Nanobody changes against a B3 domain-containing protein from Linum tenue

The starting design was a 119-residue nanobody that sat against strands and loops of a B3 domain-containing protein from Linum tenue. Its CDR3 covered a largely hydrophobic patch, while CDR1 and CDR2 met an arginine-bearing loop. All structures and binding effects described here were predicted by computation, not measured.

Target, possibly one domain of the protein: MVVEEEEEREVAWTIRKVLTKSDTNDCSRLLIANDLARQHVFPYLTAEAAERVESGGCKAEGAADVVVWDVDTGSEHRLQFRRWNSTRGYVFNNEWTGGFVRRRELKEGDEVGLCFDGRRGRFVFSVLKRAAN

Starting nanobody: QVQLQESGGGLVQAGGSLRLSCAASGIEIGYNDLAWYRQTPGKQRERIAIIRDDGRIEYVDSVKGRFTISRDDAKNTMYLQMNSLIPEDTAVYYCNLAYDLGPGTINFWGRGTQVTVSS

Predicted structure:
């Protein structure tokens, strides 16, 4: 008996987003919907980091440092996770533009995925689908 | 870039031995399932040996007692020792790393190395 398919990549991505214009321009952040952040980011922060994010607003101490491994390139990057103004959304920022948008040539309409790797204690990132050129 | 690169393939006479290596870069092999597959033309890839992340090892019957899978985490490399080779072992051999994310798995594959066993 031969196993025909071993690829299970599509089941891994708990956060999927089709990038918007503001995710790829000079806003320098990836916006994450409130429910996705609470379900798929907050559980993996320390209690202290989660409290900082909820209470800190736009101040420097209001962010959690996160490590993100880009599985497509095999490279590790550091971002910050913080509350985004009064809209109750959250963002990954601090090196989002340089570390991902410019490096990976991300554009509006590209779909990206993130999930947390509990064995290695870091998020994992991939470009799941490129927008048509 | 994540890469798996096989080496050690080639032409060998029946009864001979080969040792295949699979070097990983851009990813650490630790805490992952590691496997060797082989493929003959016109057939699907067959998993012939696996070492699980907990250390358990399984082989298909056709290679038991002849092939040994192993790993060296310090060198980030997996091995397949192939003894008592027979012409039926002729195939392209691929290494595989199954990266476990908990809810799902990402599979990485090498490009393959040819093993040819002549009678």
């Amino acid at each position: 008996m031969v196993v025909e398919e071993e690829e299970e990549r599509e089941v891994a991505w708990t956060i999927r987003k089709v990038l918007t214009k503001s995710d790829t321009n000079d806003c320098s952040r990836l916006l994450i919907a409130n429910d996705l952040a609470r379900q798929h980011v907050f559980p993996y922060l320390t209690a202290e980091a989660a409290e900082r994010v909820e209470s800190g607003g736009c101040k420097a101490e209001g962010a959690a440092d996160v490590v993100v491994w880009d599985v497509d390139t095999g490279s590790e990057h550091r971002l910050q996770f913080r509350r985004w103004n009064s809209t109750r959304g959250y963002v990954f920022n601090n090196e989002w533009t340089g570390g991902f948008v410019r490096r990976r040539e991300l554009k509006e309409g590209d779909e990206v995925g993130l999930c947390f790797d509990g064995r290695r204690g870091r998020f994992v990132f991939s470009v799941l689908k490129r927008a048509a050129n | 870039q994540v890469q798996l690169q096989e080496s050690g393939g080639g032409l060998v006479q029946a009864g001979g031995s080969l040792r295949l290596s699979c070097a990983a870069s851009g990813i650490e092999i630790g805490y992952n399932d590691l496997a060797w597959y082989r493929q003959t033309p016109g057939k699907q890839r067959e998993r012939i040996a696996i070492i699980r992340d907990d250390g358990r090892i399984e082989y298909v019957d056709s290679v038991k007692g002849r092939f040994t899978i192993s790993r060296d985490d310090a060198k980030n490399t997996m091995y397949l020792q192939m003894n008592s080779l027979i012409p039926e072992d002729t195939a392209v051999y691929y290494c595989n790393l199954a990266y476990d994310l908990g809810p799902g798995t990402i599979n990485f594959w090498g490009r393959g190395t040819q093993v040819t066993v002549s009678s």

Numbering runs sequentially along each chain, without an antibody scheme.

The CDR3 mutant L101→Y ranked lower than the starting design. Leucine had rested against target C115, D117 and V124, and with tyrosine the complex could not be placed reliably. The larger ring may not have fitted against these strands.

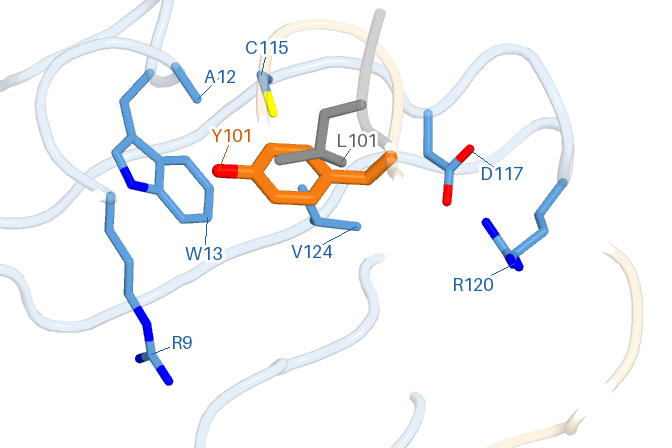
L101→Y near target W13, C115, D117 and V124, with the old side chain gray, the new one orange and target residues blue. Each close-up shows one of several predicted models, with close polar atoms joined by dashes; the text counts only contacts that most of the models share.

Y31→D, in CDR1, left the ranking about level and was not kept. A backbone hydrogen bond shifted from target R119 to R120, and such a bond needs no particular side chain.

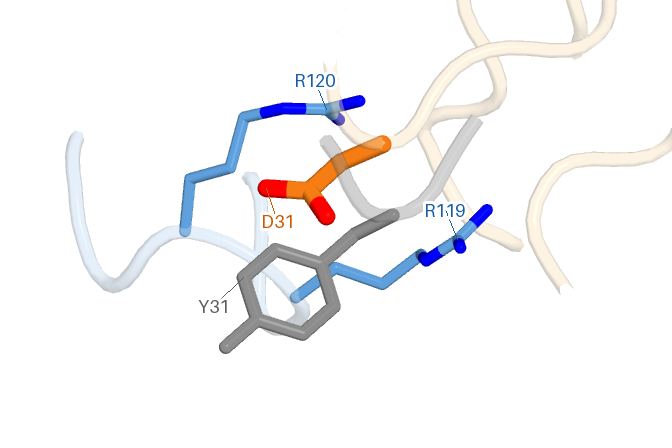
Y31→D beside target R119 and R120.

With I106→R in CDR3, the design ranked lower. Isoleucine had lain against target W13 and V71, and the mutant had no dependable pose. A charged group was probably costly to bury among those nonpolar side chains.

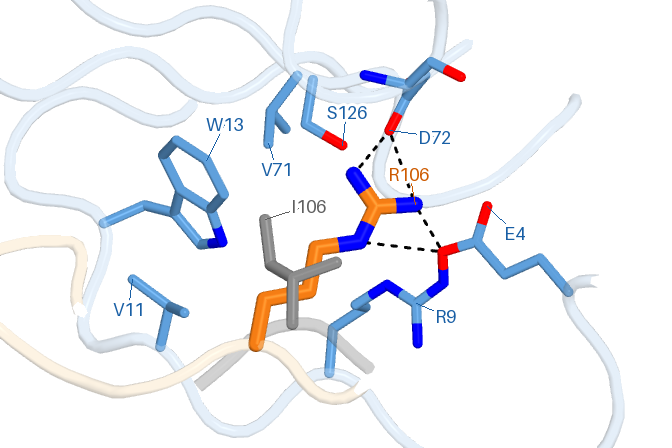
I106→R with target R9, V11, W13 and V71.

Combining I27→D in CDR1 with N107→I in CDR3 also ranked lower. Binder I27 had packed against target W69, while N107 only grazed target E7 and E8. The mutant's placement was uncertain. Losing a hydrophobic partner for the tryptophan is a plausible cause, but neither change was tested alone.

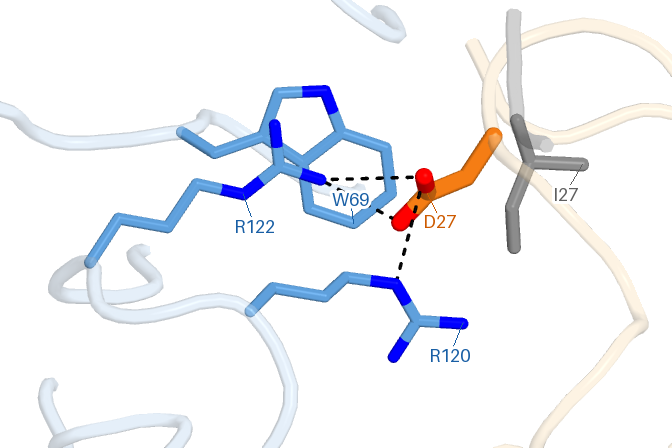
I27→D near target W69, R120 and R122.

The CDR3 change T105→I ranked about the same and was set aside. A hydrogen bond between its backbone and that of target R9 gave way to packing, and binder D100 gained a salt bridge to that arginine. Gain and loss may have cancelled.

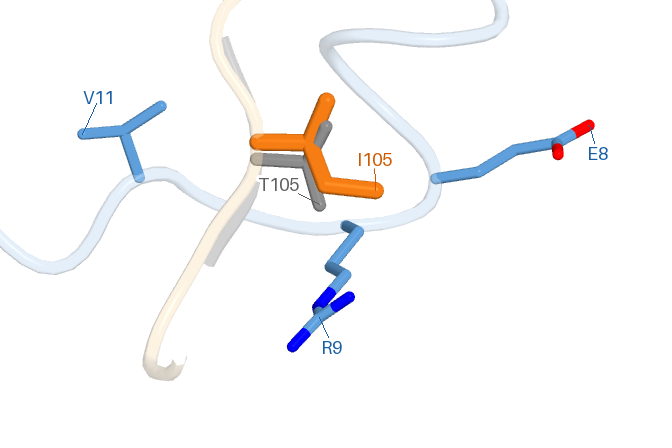
T105→I with target E8, R9 and V11.

D53→Q, in CDR2, ranked lower. Aspartate had formed a salt bridge with target R119, which neutral glutamine cannot do, and no convincing arrangement emerged. This suggested that the charge helped hold the nanobody in place.

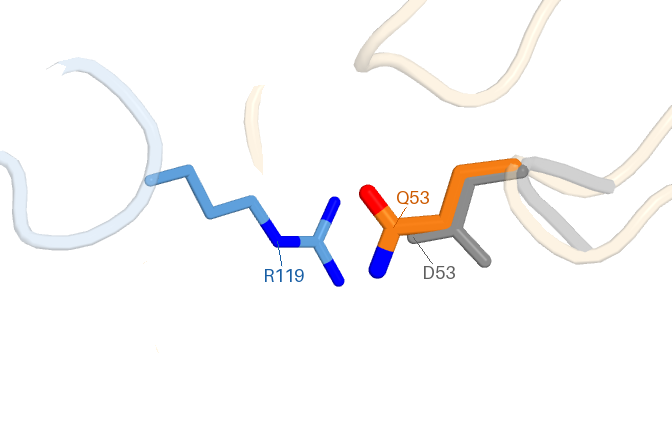
D53→Q beside target R119, with the mutant laid onto the earlier design's pose.

I106→L made little difference to the ranking and was not adopted. Leucine kept target V71 and exchanged W13 for V11, while binder L101 lost contact with target C115. Position 106 seemed to tolerate a new shape so long as it stayed hydrophobic.

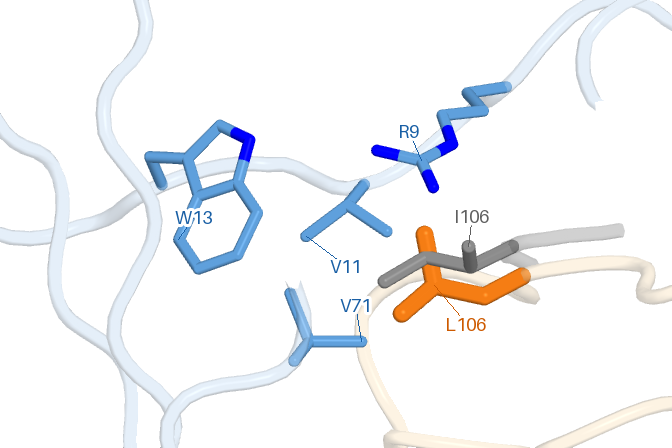
I106→L among target R9, V11, W13 and V71.

The CDR1 mutant E28→Q ranked level too, so the starting sequence remained the working design. Neither residue made a lasting contact with the target, which probably explains why the charge mattered little.

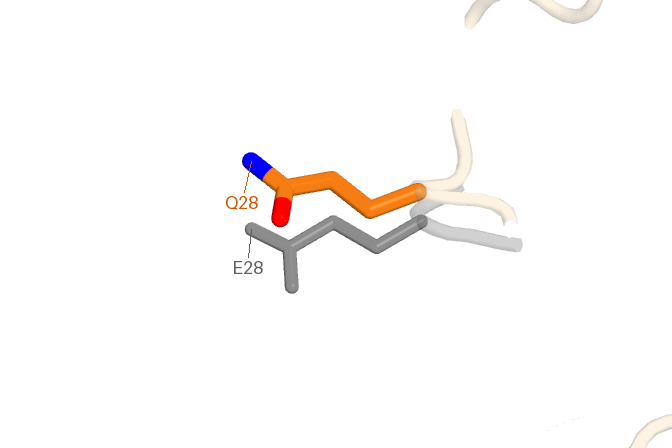
E28→Q, with no target residue close enough to draw.

Together, G26→K in CDR1 and P103→T in CDR3 ranked far higher and became the working design. Lysine brushed target T73 as well as W69 and G74, which glycine had already grazed. Proline had scarcely reached target A12, whereas threonine packed against it and hydrogen-bonded to its backbone through both main chain and side chain. Threonine offers a backbone NH and a hydroxyl that proline lacks, although this mutant could not divide the credit between the changes.

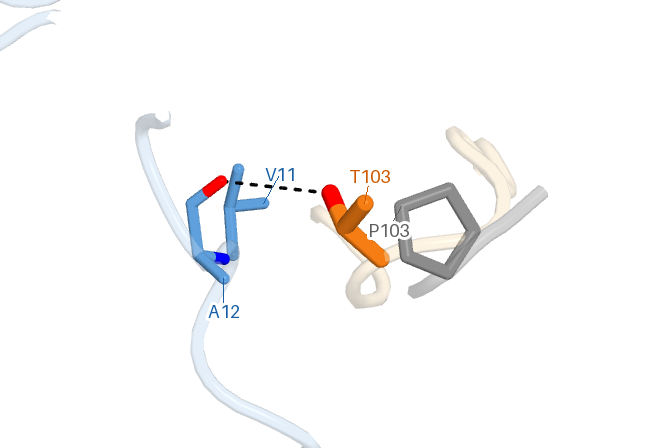
P103→T beside target V11 and A12.

The pair I27→T and G104→Q ranked far lower than the new working design. Binder I27 had leaned on target W69, and G104, in CDR3, had skimmed target R9, E10 and V11. No trustworthy pose was found. Either a smaller, more polar partner for the tryptophan or the loss of glycine's flexibility could have been responsible.

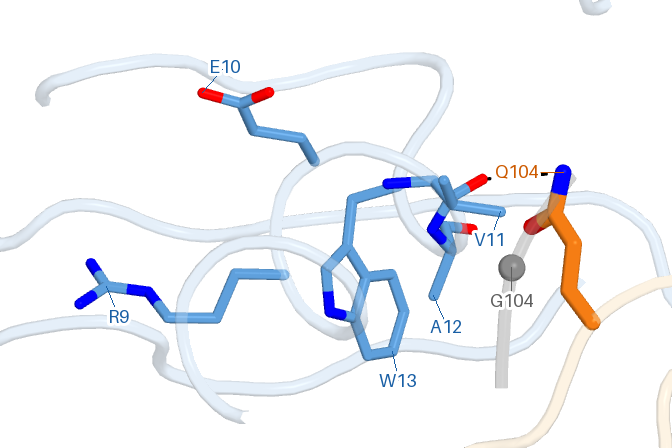
G104→Q along target R9, E10, V11, A12 and W13.

N107→R left the rank essentially unchanged and was dropped. Arginine retained the packing that asparagine now made on target E8 and added a salt bridge. That pairing may have barely repaid the cost of taking both charges from water.

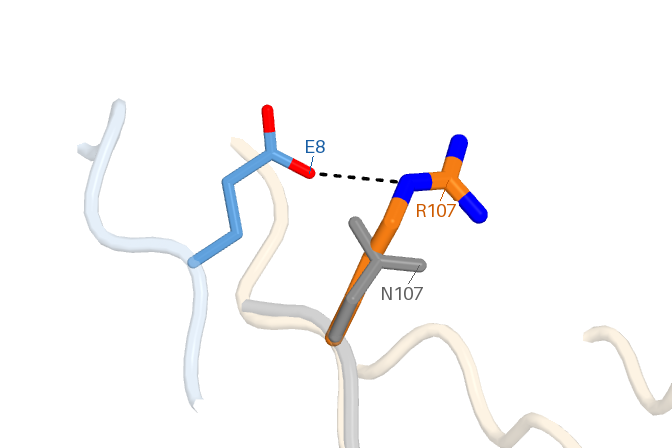
N107→R at target E8, with the old binder laid onto the new pose.

A mutant carrying K26→G and T105→I ranked lower. Glycine lost the light touch on target T73, and isoleucine gave up the backbone bond to target R9, only grazing V11. T105→I had been neutral earlier, which cast suspicion on losing the lysine, though the background had since changed.

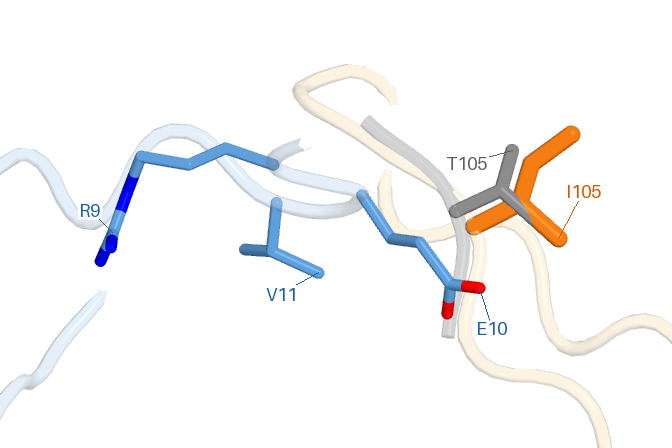
T105→I near target R9, E10 and V11.

N32→D, in CDR1, ranked higher and was carried forward. A hydrogen bond to target R120 became a salt bridge, as aspartate supplied a complementary charge in nearly the same shape. Binder V2 gained packing on target W69. Binder Y31 gained packing on target R119 and lost a backbone bond to R120, while binder E28 acquired one. The charge appeared to settle CDR1 against the arginine loop.

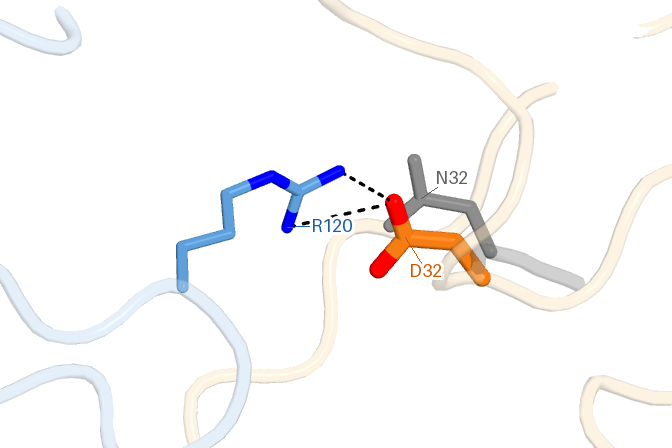
N32→D beside target R120.

Changing Y99→W and T105→V together in CDR3 gave a mutant that ranked lower. Tryptophan kept the hydrogen bond to target D117 and the packing on W69 and V124, but left R120 to pack on V71 and D117. Valine preserved the backbone bond to target R9. Binder L101, however, came away from target C115 and V124. The bulkier ring may have displaced it, though a contribution from valine could not be excluded.

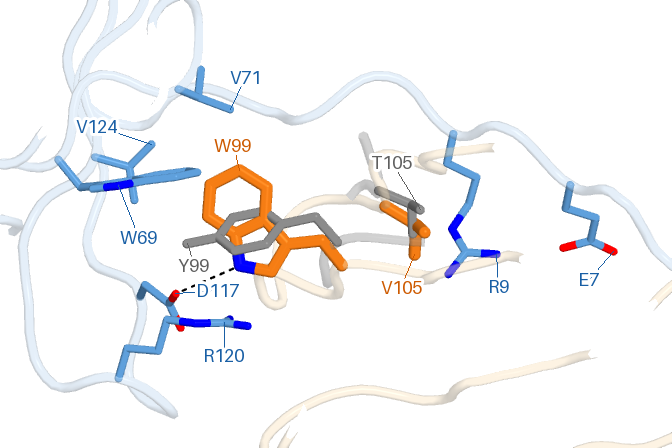
Y99→W and T105→V with target R9, W69, V71, D117, R120 and V124.

The CDR3 change D100→E ranked higher and entered the working design. Aspartate had paired with target R119. Glutamate, one carbon longer, formed a salt bridge with target R9 instead, while its backbone bonded to R119. Binder T103 and T105 also gained hydrogen bonds to target R9. Engaging that arginine apparently outweighed the loss of binder D53's packing on target R119, and of binder T103's packing and side-chain bond at target A12.

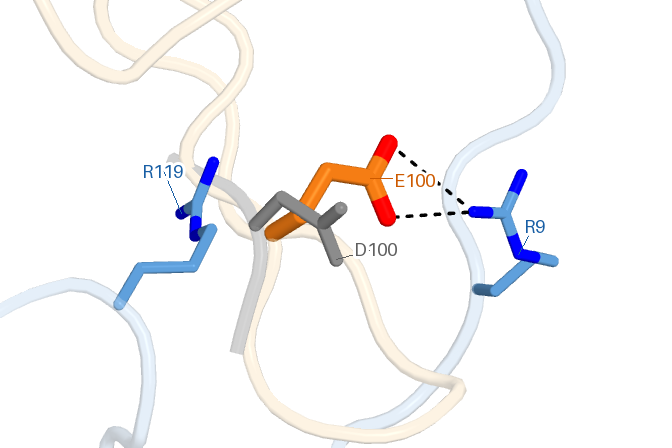
D100→E with target R9 and R119.

In this background, Y31→D ranked far lower. Tyrosine now packed against target R119 and R120, and aspartate retained only the backbone bond to R119. Binder E28 lost its bond to target R120, binder L101 left target W13, and binder T103 moved from target R9 back to A12. The once harmless change probably hurt because the ring had acquired a packing role, and perhaps because it put another acid beside binder D32.

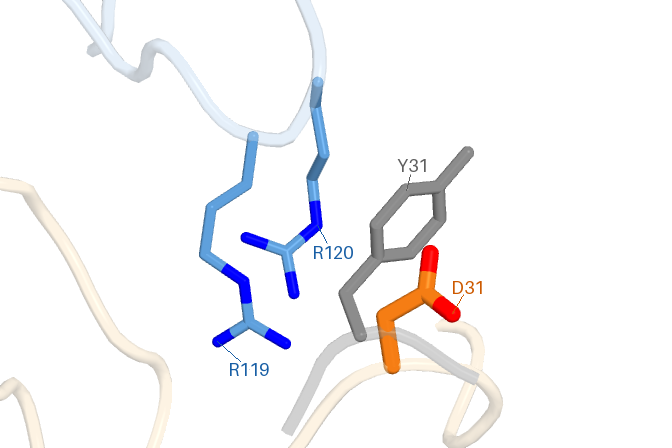
Y31→D next to target R119 and R120.

K26→N with Y99→H also ranked far lower. Lysine had packed on target G74, while tyrosine had contacted target W69 and R120 and hydrogen-bonded to D117. The mutant could not be docked with confidence. Histidine may have been too short to do tyrosine's work, but its effect was not separated from that of losing the lysine.

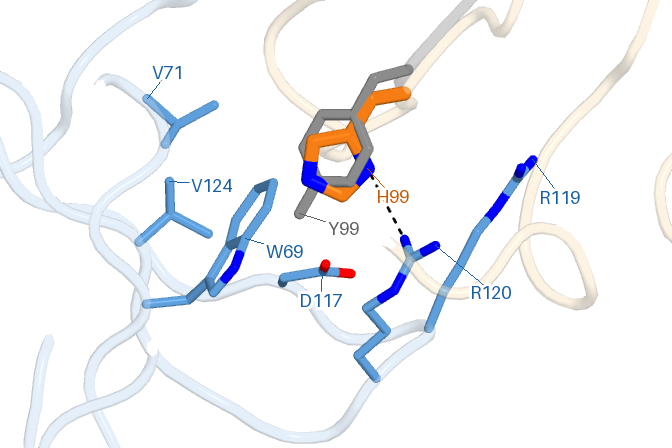
Y99→H among target W69, D117, R120 and V124.

On its own, K26→G ranked lower, so the lysine stayed. Packing on target G74 faded to a light touch on W69 and G74, although binder I27 gained packing on target R120 and framework R47 gained a salt bridge to target E4. This isolated a benefit from lysine, which its modest contact only partly explained.

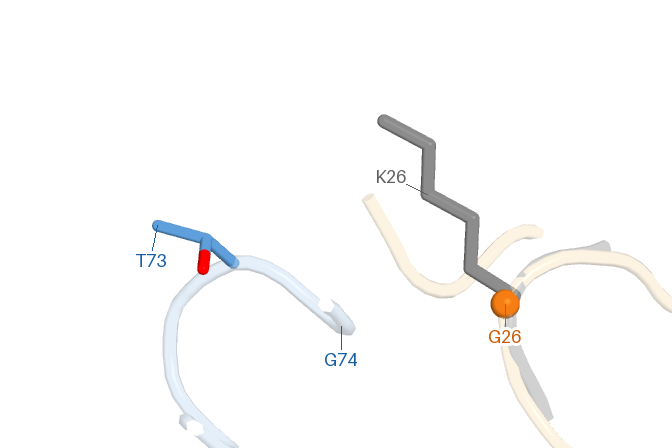
K26→G beside target T73 and G74.

The best design carried G26→K, N32→D, D100→E and P103→T. It ranked far higher than the start, and its interface was predicted with moderate confidence.

Its sequence: QVQLQESGGGLVQAGGSLRLSCAASKIEIGYDDLAWYRQTPGKQRERIAIIRDDGRIEYVDSVKGRFTISRDDAKNTMYLQMNSLIPEDTAVYYCNLAYELGTGTINFWGRGTQVTVSS

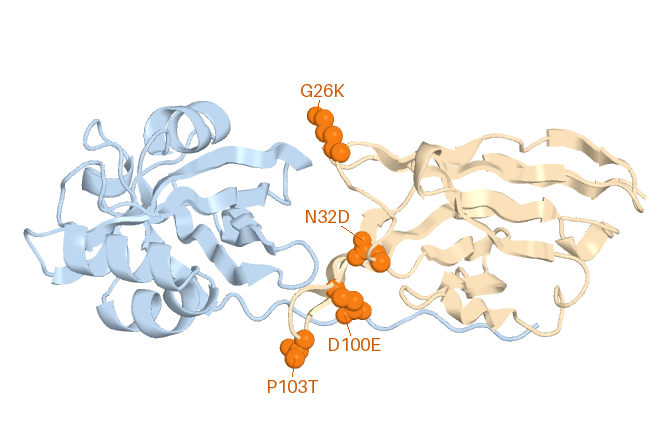
The whole final complex, with the target pale blue, the binder pale orange and side chains that differ from the start as orange spheres.

The predictions favored a binder that combined hydrophobic packing with acids placed to meet the target's arginines. Binder L101 covered target V11, W13, C115, D117 and V124, binder I27 and Y99 lay on target W69, and binder position 106 accepted isoleucine or leucine. Binder D32 and D53 supplied negative charge to the target's R119–R120 loop, with the ring of binder Y31 packed alongside, and the longer acid E100 reached target R9. Lysine was preferred to glycine at binder position 26. Binder T103 and T105 also bonded to target R9, though the former was never tested alone and the latter was replaceable in the starting design.

The predictions disfavored tyrosine at binder position 101, arginine at 106, a neutral amide at 53, and aspartate at 31 once the tyrosine there was packed. Polar replacements for binder I27 and other rings in place of Y99 ranked lower too, but only appeared in paired changes. Charge changes at binder positions 28 and 107 brought no predicted gain.